The target was an ASCH domain-containing protein from Trebonia sp.: MKALTVRQPWASLIMCGAKDVECRTWMTAYRGPLLIHAGLALDQGALTAHAHLVPGDLPRGVLLGTVTMTACVRDHPSPWAEPGGWHWVLADPVPFTVPVEYRGKLGLWDVPGRSITALATRGPGRT

The starting antibody Fv, numbered sequentially along each chain, was: VH: EVQLVESGGGLVKPGGSLRLSCAASGFTFSDYSMNWVRQAPGKGLEWVGRINTKASDYPTDYAAPVKGRFTISRDDSKNTLYLQMNSLKSEDTAVYYCTTFIRPPGSGGPKTYWGQGTLVTVSS VL: QSVLTQPPSVSGAPGQRVTISCTGSSSDSAMRQSVYWYQQLPGTAPKLIIYGNKFRPSGVPDRFSASKSGPSASLAITGLQAEDEADYYCQSVDLSEPVELVFGTGTKVTVL

Structure prediction before any mutation:
Amino acid sequence: MKALTVRQPWASLIMCGAKDVECRTWMTAYRGPLLIHAGLALDQGALTAHAHLVPGDLPRGVLLGTVTMTACVRDHPSPWAEPGGWHWVLADPVPFTVPVEYRGKLGLWDVPGRSITALATRGPGRT
Amino acid sequence: EVQLVESGGGLVKPGGSLRLSCAASGFTFSDYSMNWVRQAPGKGLEWVGRINTKASDYPTDYAAPVKGRFTISRDDSKNTLYLQMNSLKSEDTAVYYCTTFIRPPGSGGPKTYWGQGTLVTVSS
Amino acid sequence: QSVLTQPPSVSGAPGQRVTISCTGSSSDSAMRQSVYWYQQLPGTAPKLIIYGNKFRPSGVPDRFSASKSGPSASLAITGLQAEDEADYYCQSVDLSEPVELVFGTGTKVTVL
Repeated sequence: MKALTVRQPWASLIMCGAKDVECRTWMTAYRGPLLIHAGLALDQGALTAHAHLVPGDLPRGVLLGTVTMTACVRDHPSPWAEPGGWHWVLADPVPFTVPVEYRGKLGLWDVPGRSITALATRGPGRT
Repeated sequence: EVQLVESGGGLVKPGGSLRLSCAASGFTFSDYSMNWVRQAPGKGLEWVGRINTKASDYPTDYAAPVKGRFTISRDDSKNTLYLQMNSLKSEDTAVYYCTTFIRPPGSGGPKTYWGQGTLVTVSS
Repeated sequence: QSVLTQPPSVSGAPGQRVTISCTGSSSDSAMRQSVYWYQQLPGTAPKLIIYGNKFRPSGVPDRFSASKSGPSASLAITGLQAEDEADYYCQSVDLSEPVELVFGTGTKVTVL
């Protein structure tokens, strides 16, 4: 399954469903299931601005769950859409019950299918 | 405080033209896409069109009923959004709102801001 | 072209719960996007009450809640009050070219 590494708190904002657009300087033709990986880096400015939307604990270096990659456009009207880039339109967040420690990579990268099956059996239901 | 104030509405004959303005204050206008939304008397909300920012080279998009007749522009130096309406029809009679989503720092999330609206009446 | 269908009206007595449905005519595409809800009091501009399918902006009472499942979204008002009498619109995004805001047909809530 494809995965995307995202800095905190943006990864948690995606997984709680508040942030429906991820901004990148590059486009993708990929559509379908996408694992959201929380990287090790923390965006301090974003944490200050959006602390009220995120849970108190921000896991890092982990797979958080899945979303659906639905579109990649330049002019999305979402308040999360930054000007001048590509807007990755994300839908249907399904968080894992327990985040899974996993090393991130740059760009759009792959998690092996057997690992996806193990992760999918954990399901939503814990915060 | 964020404010949007529409102006330029009025009575116009079919086939005529009218220009609406939306004066913005209380936020960095140049950072946000701007939309026009209309509401015919006693009817629902209908999206008219959008203009994006300078960072995207000001792309515009229009709803099918108005495409080719309406033109959206903005002047970031004046914090003003415009709607040029040409070849007006009776079905264009509506209150016209300018609107945007804003992400204010330290708030309870995104908010929309709407002007009070300006009435356009297309009647002979 | 996406159409978001809402019931034309719902009613309830003070203190009751009312729900408003919002269903996409093109269930695979339009209703995959985030759903927003607006309240429009008589003679006023719309006000955002729900974003991201379920989140309330600051200042919106917790008696407003929303959910989304597949092609359907729902707004619920519990503890119905006289000031809740208004028109309510769902809104989503149609990602067909051009990217458009799509508003629901609207629902009048009447407090009996």

All structures and binding effects described here were computed, not measured.

The first candidate combined heavy-chain P105R in CDR-H3 with light-chain V93I in CDR-L3. Pro105 grazed the target's Ala49, and Val93 rested on its Pro77. It scored about level with the starting design, which remained the template. Both replacements kept their contacts. Elsewhere, heavy-chain Pro104 met the target's His50, while heavy-chain Ala55 left target Pro83 and heavy-chain Arg103 lost a hydrogen bond.

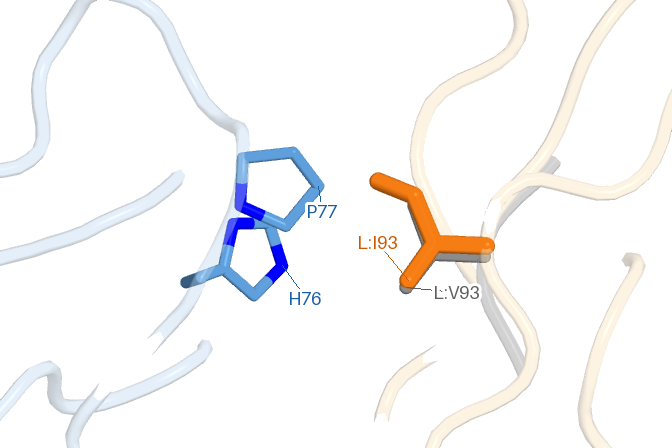
Light-chain V93I is shown by target His76 and Pro77, with the old side chain gray, the new one orange and the target blue. These views use one predicted model apiece and draw its polar contacts as dashes; the text counts only contacts that most of the models share.

Next came heavy-chain D31H, R103N and P110K. Asp31 in CDR-H1 brushed the target's Pro83. In CDR-H3, Arg103 and Pro110 lay against target Pro79 and Trp80, with Arg103 also hydrogen-bonding to the Pro79 backbone. The predicted loss was large, and the antibody could not be placed reliably. Shortening the arginine and putting a charge against those rings were both plausible causes.

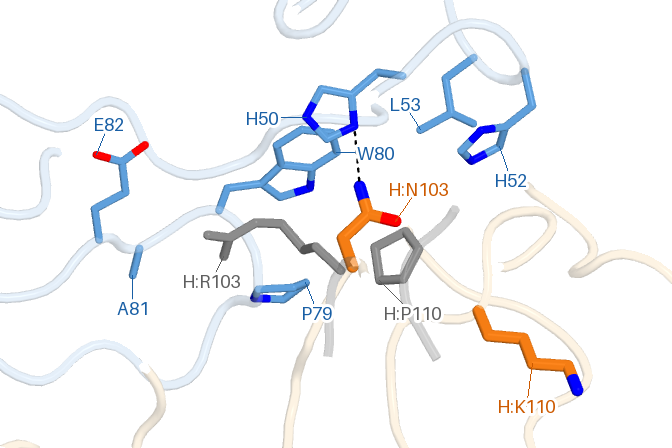
Heavy-chain R103N and P110K are shown near target His50, Pro79, Trp80 and Glu82.

Heavy-chain R50N and A55S, both in CDR-H2, were tried with light-chain S34M in CDR-L1. Arg50 formed a salt bridge with the target's Asp75, Ala55 sat against its Pro83, and Ser34 hydrogen-bonded to its Asp20. This candidate scored far below the template, with no dependable binding geometry. Removing partners for two carboxylates at once may have been too costly.

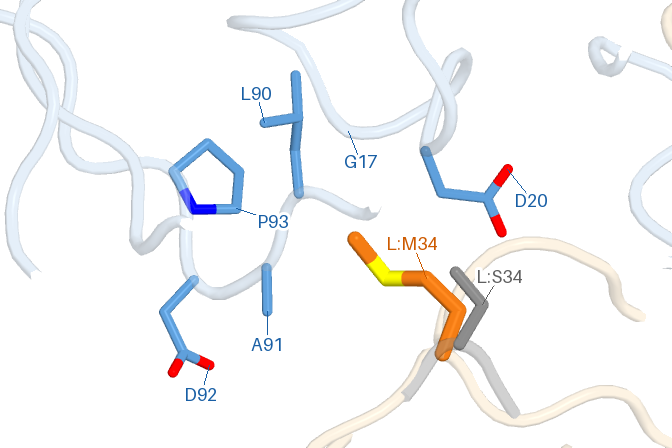
Light-chain S34M, overlaid on the template's pose, is shown near target Gly17 and Asp20.

Heavy-chain R50Q then accompanied heavy-chain S107V and light-chain Y36L. Arg50 paired with target Asp75, Ser107 in CDR-H3 skimmed target His52, and Tyr36 in CDR-L1 hydrogen-bonded to target Asp20. The mutations were predicted to diminish binding sharply, leaving the docking uncertain. Glutamine lacks arginine's charge and leucine lacks tyrosine's hydroxyl, so both acidic contacts probably suffered again.

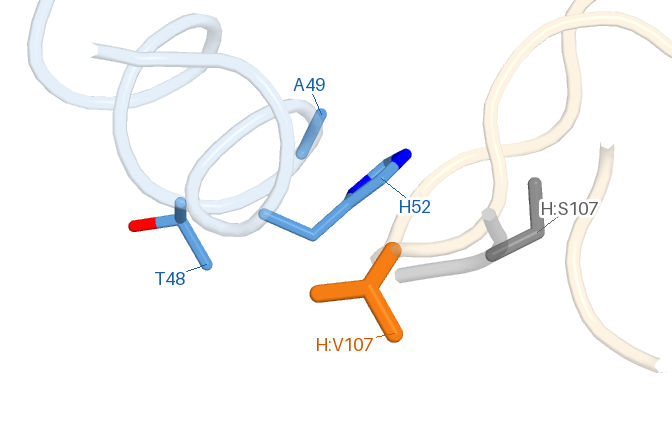
Heavy-chain S107V is shown with target Thr48, Ala49 and His52.

Light-chain L95F and V99R altered CDR-L3, where Leu95 lay on the target's strand residues Ala71 and Val89, and Val99 on its Val73, Asp75 and Pro77. The pair underperformed badly in silico, and no trustworthy complex emerged. This largely nonpolar patch may have had little room for a bulkier ring or a long, charged side chain.

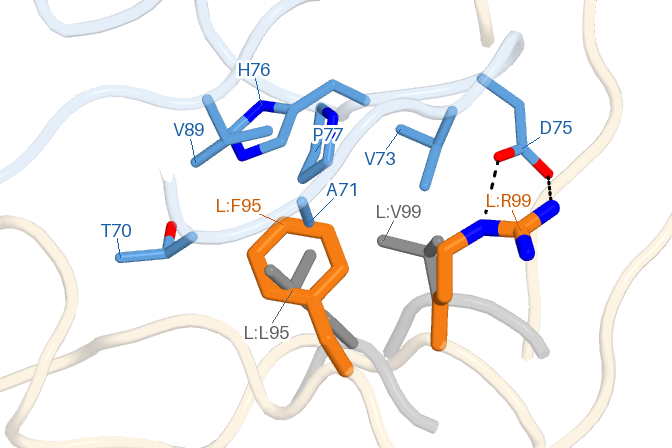
Light-chain L95F and V99R are shown by target Ala71, Val73, Asp75, Pro77 and Val89.

Heavy-chain P105T and G108L changed CDR-H3 residues that lightly touched the target's helical Ala49 and His52, respectively. Predicted binding was essentially unchanged, and the template stayed. Both contacts remained faint, suggesting a tolerant edge of the interface, although light-chain Val99 slipped off target Pro77.

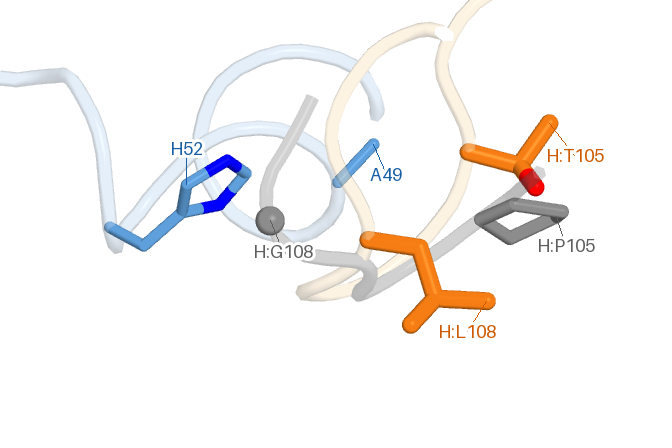
Heavy-chain G108L and P105T are shown with target Ala49 and His52.

Light-chain R32Y and L101F followed. Arg32 in CDR-L1 skirted the target's Thr68, Thr70, Ala91 and Asp92, while Leu101 in CDR-L3 pressed against its Pro77. The result was a steep predicted loss without a reliable pose. Crowding at Pro77 or losing a positive charge near Asp92 could have been responsible.

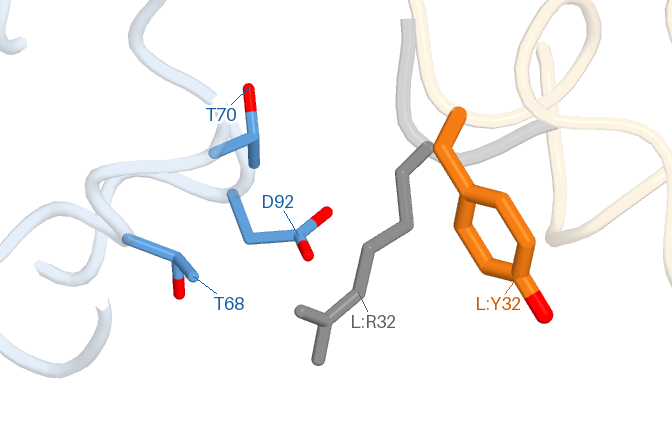
Light-chain R32Y is shown near target Thr68, Thr70 and Asp92.

Heavy-chain P110L was paired with light-chain F55V. Pro110 lay on target Pro79 and Trp80, and Phe55 in CDR-L2 covered target Cys16, Gly17 and Ala18. The candidate scored well below the template and could not be docked with confidence. Valine was probably too small to cover that stretch, and leucine may have loosened a loop that proline had stiffened.

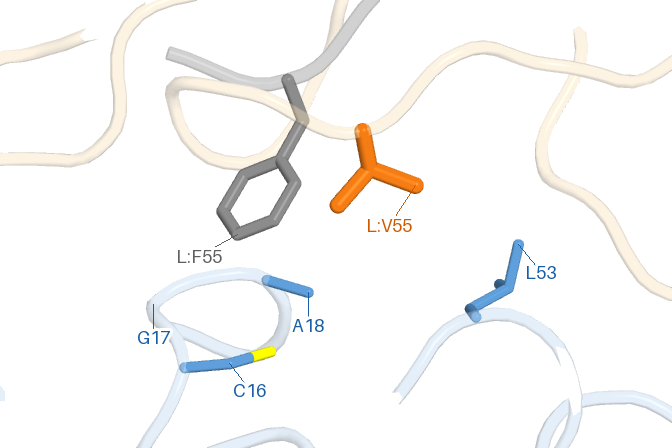
Light-chain F55V is shown with target Cys16, Gly17, Ala18 and Leu53.

Another candidate carried heavy-chain T53S and K111T with light-chain V93T. Thr53 in CDR-H2 contacted target Pro83, Lys111 in CDR-H3 had no persistent partner, and Val93 rested on target Pro77. It outperformed the template in silico, and all three mutations were carried forward. Ser53 now only brushed Pro83, Thr111 stayed clear of the target, and Thr93, similar in shape to valine, kept Pro77. Light-chain Tyr36 lost its bond to Asp20, and light-chain Val99 left Pro77. The contacts did not explain the gain.

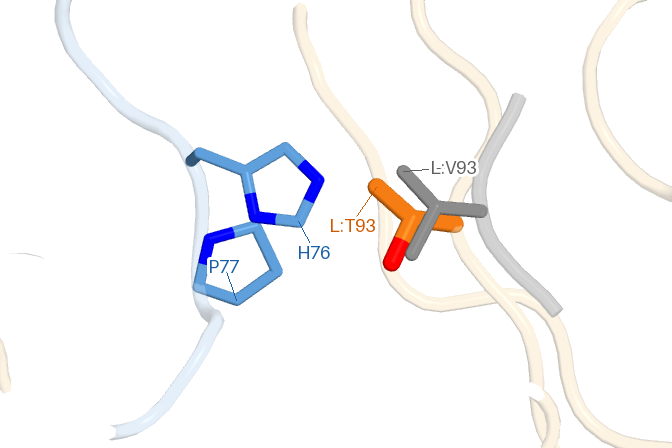
Light-chain V93T is shown with target His76 and Pro77.

On this template, heavy-chain A55E and P110L replaced residues lying against target Pro83 and against Pro79 and Trp80, respectively. A large predicted loss followed. Leu110 kept both partners and light-chain Val99 regained Pro77, but Glu55 merely grazed Pro83 and Gly84, and heavy-chain Arg103 no longer nestled against Pro79. Glutamate may have suited the nonpolar ring poorly, or losing proline may have shifted CDR-H3.

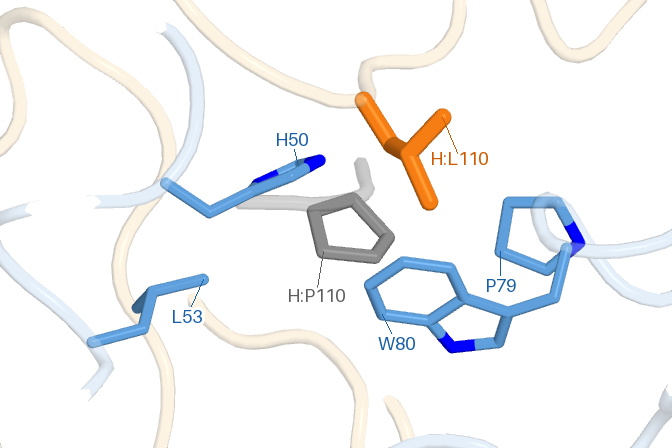
Heavy-chain P110L is shown with target His50, Leu53, Pro79 and Trp80.

Heavy-chain R50Q returned alongside light-chain Y36E and F55G. In this template Arg50 only brushed target Asp75, Tyr36 leaned on Pro79, and Phe55 covered Cys16 to Ala18. Predicted binding fell heavily, with no settled orientation. Two aromatic surfaces were gone, and the new glutamate may have repelled the target's Asp20.

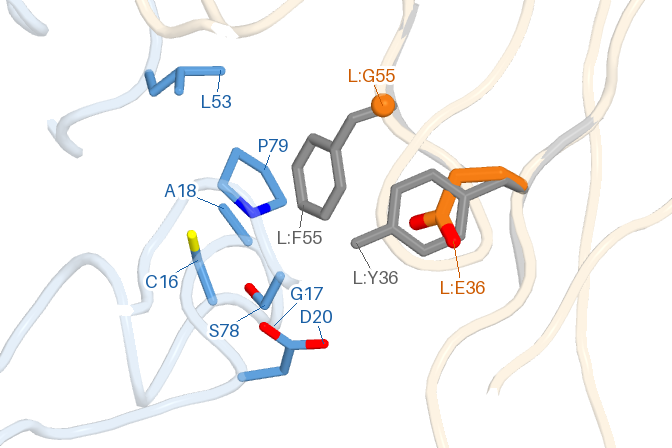
Light-chain F55G and Y36E, overlaid on the template's pose, are shown near target Cys16, Gly17, Ala18, Asp20 and Pro79.

Heavy-chain R50I and S107T changed residues in light contact with target Asp75 and with Ala49 and His52, respectively. This candidate scored far below the template. Ile50 still skimmed Asp75, Thr107 kept only Ala49, and light-chain Tyr36 recovered its bond to Asp20. These small shifts hardly explained the drop, though Arg50's charge may have mattered because heavy-chain Asp61, in the framework, had been seen close to Asp75.

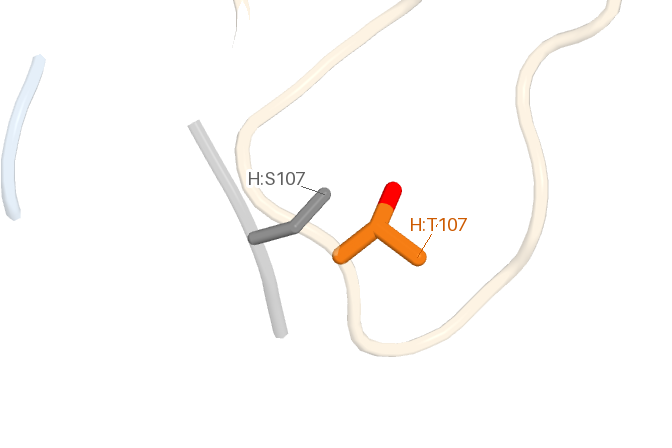
Heavy-chain S107T is shown, with no target residue near enough to draw.

Heavy-chain G106V and light-chain G52R replaced glycines in CDR-H3 and CDR-L2 that just reached target Ala49 and Gly17, respectively. They were predicted to diminish binding greatly, and the complex became ill-defined. Glycine allows close approach and unusual backbone angles, either of which a side chain might have prevented.

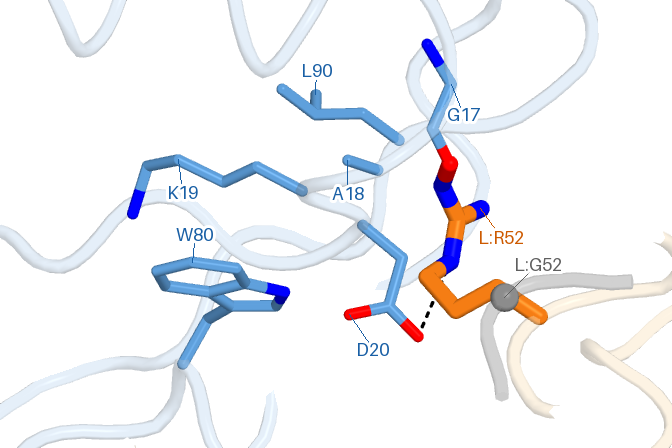
Light-chain G52R is shown near target Gly17, Ala18, Lys19, Asp20 and Trp80.

Heavy-chain S56N in CDR-H2 came with light-chain F55R. Ser56 hydrogen-bonded to the target's Gly84 backbone, while Phe55 spanned its Cys16 to Ala18. The pair underperformed in silico. Asn56 preserved the bond, and Arg55 bonded to the backbones of Cys16 and Leu53 but lay against only Ala18. The added hydrogen bonds perhaps failed to repay the loss of a broad aromatic face.

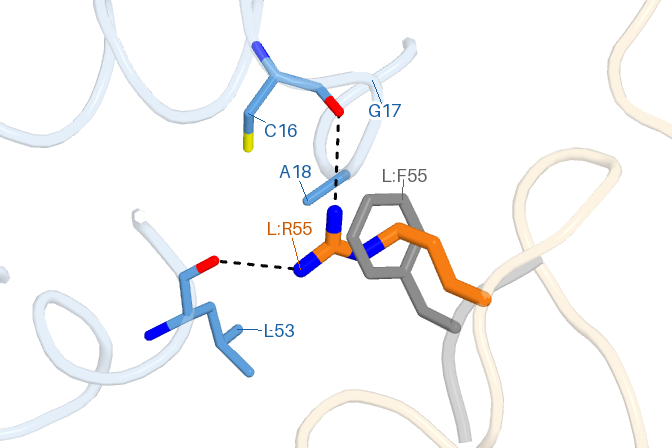
Light-chain F55R is shown with target Cys16, Gly17, Ala18 and Leu53.

Heavy-chain S53L and G108A were then tested. Ser53 brushed target Pro83, and the Gly108 backbone now hydrogen-bonded to target His52. The outcome was a predicted loss. Ala108 had no lasting contact, and although Leu53 settled against Pro83, heavy-chain Ala55 and Ser56 lost their hold on Pro83 and Gly84. Leucine may have displaced its CDR-H2 neighbors. The lost His52 bond could also have counted, though G108L had been tolerated on the earlier template.

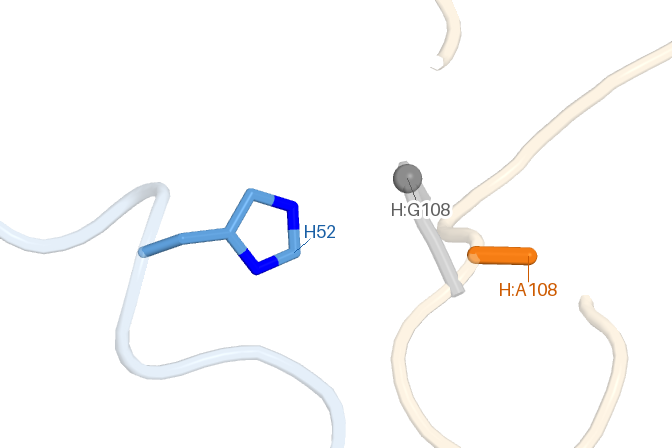
Heavy-chain G108A is shown with target His52.

Heavy-chain D31N and I102A altered two marginal contacts, Asp31 with target Pro83 and Ile102, in CDR-H3, with target Pro79. Together they were predicted to boost binding, and this candidate became the template. Both contacts stayed faint, but heavy-chain Arg103 gained a hydrogen bond to target His50. A smaller neighbor may have let Arg103 settle, or removing a negative charge may have helped near an acidic loop; the two effects were not separated.

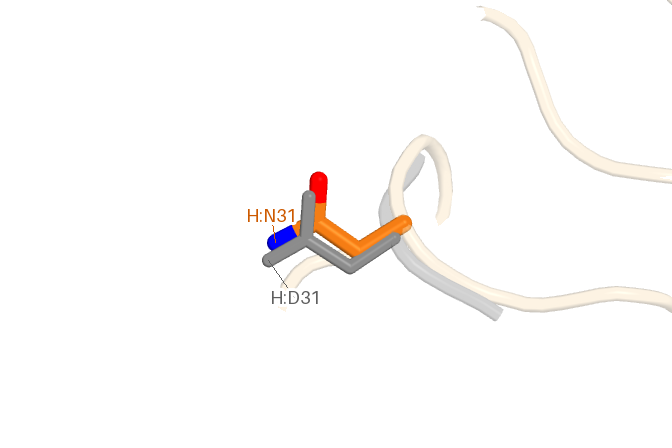
Heavy-chain D31N is shown, with no target residue within drawing range.

Heavy-chain R103K, G108N and G109P all fell in CDR-H3. Arg103 now lay among the target's Trp10, His50, Pro79 and Trp80, hydrogen-bonded to His50 and the Pro79 backbone, and formed a salt bridge with Glu82. Gly108 grazed His52, and Gly109 both histidines. The candidate scored far below the template. Lys103 retained only a faint contact with Glu82, Asn108 had no steady partner, and Pro109 just reached His50, while heavy-chain Phe101 picked up target Ser78 and light-chain Phe55 target Leu53. Charge alone probably could not replace arginine's flat, hydrogen-bonding guanidinium group, though the glycine mutations may also have distorted the loop.

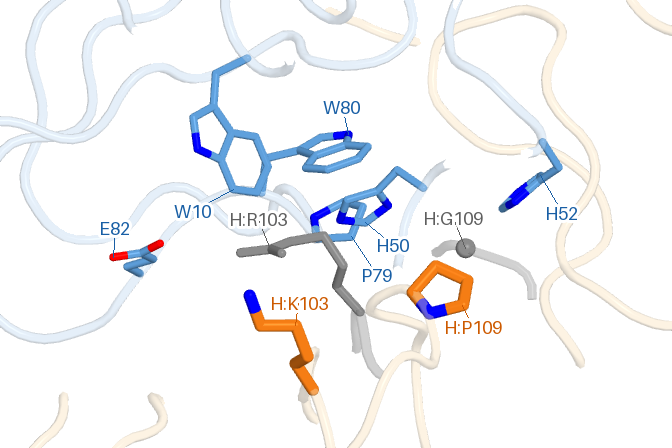
Heavy-chain R103K and G109P are shown with target Trp10, His50, His52, Pro79, Trp80 and Glu82.

The best design carried heavy-chain D31N, T53S, I102A and K111T with light-chain V93T. It showed a large predicted gain over the start, with a confidently modelled interface. Its sequence was: VH: EVQLVESGGGLVKPGGSLRLSCAASGFTFSNYSMNWVRQAPGKGLEWVGRINSKASDYPTDYAAPVKGRFTISRDDSKNTLYLQMNSLKSEDTAVYYCTTFARPPGSGGPTTYWGQGTLVTVSS VL: QSVLTQPPSVSGAPGQRVTISCTGSSSDSAMRQSVYWYQQLPGTAPKLIIYGNKFRPSGVPDRFSASKSGPSASLAITGLQAEDEADYYCQSTDLSEPVELVFGTGTKVTVL

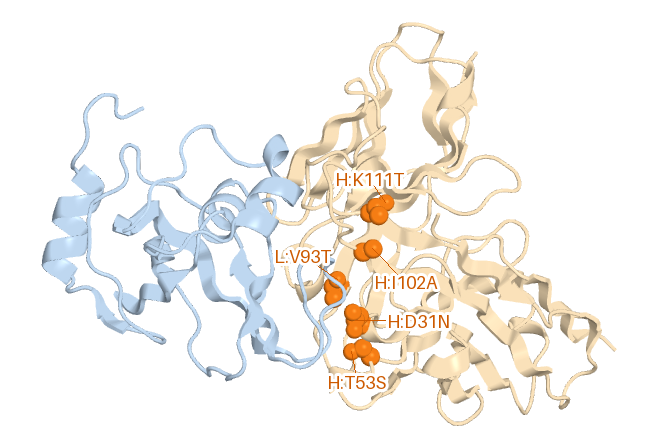
The final complex is shown with the target pale blue, the antibody pale orange and the mutated side chains as orange spheres.

Overall, the predictions favored a close hold on the target's loop from Asp75 to Gly84. On the heavy-chain side, that meant Arg103 between Trp80, His50 and Glu82, Arg50 opposite Asp75, Phe101 and Pro110 against Pro79, and small residues at 53, 55 and 56 by Pro83 and Gly84. On the light-chain side, it meant compact, uncharged Thr93 and Leu101 at Pro77 and aromatic Tyr36 at Pro79, supported by aliphatic Leu95 and Val99 on the strands, Phe55 over Cys16 to Ala18, and a hydrogen bond from Ser34 to Asp20.

The predictions disfavored candidates that replaced either heavy-chain arginine, heavy-chain Pro110 or light-chain Phe55, or that put charge or much extra bulk on the snug nonpolar contacts. The gains came from similar-sized or smaller, uncharged replacements around those anchors. Because mutations always came in groups, these preferences remained inferences for any single position.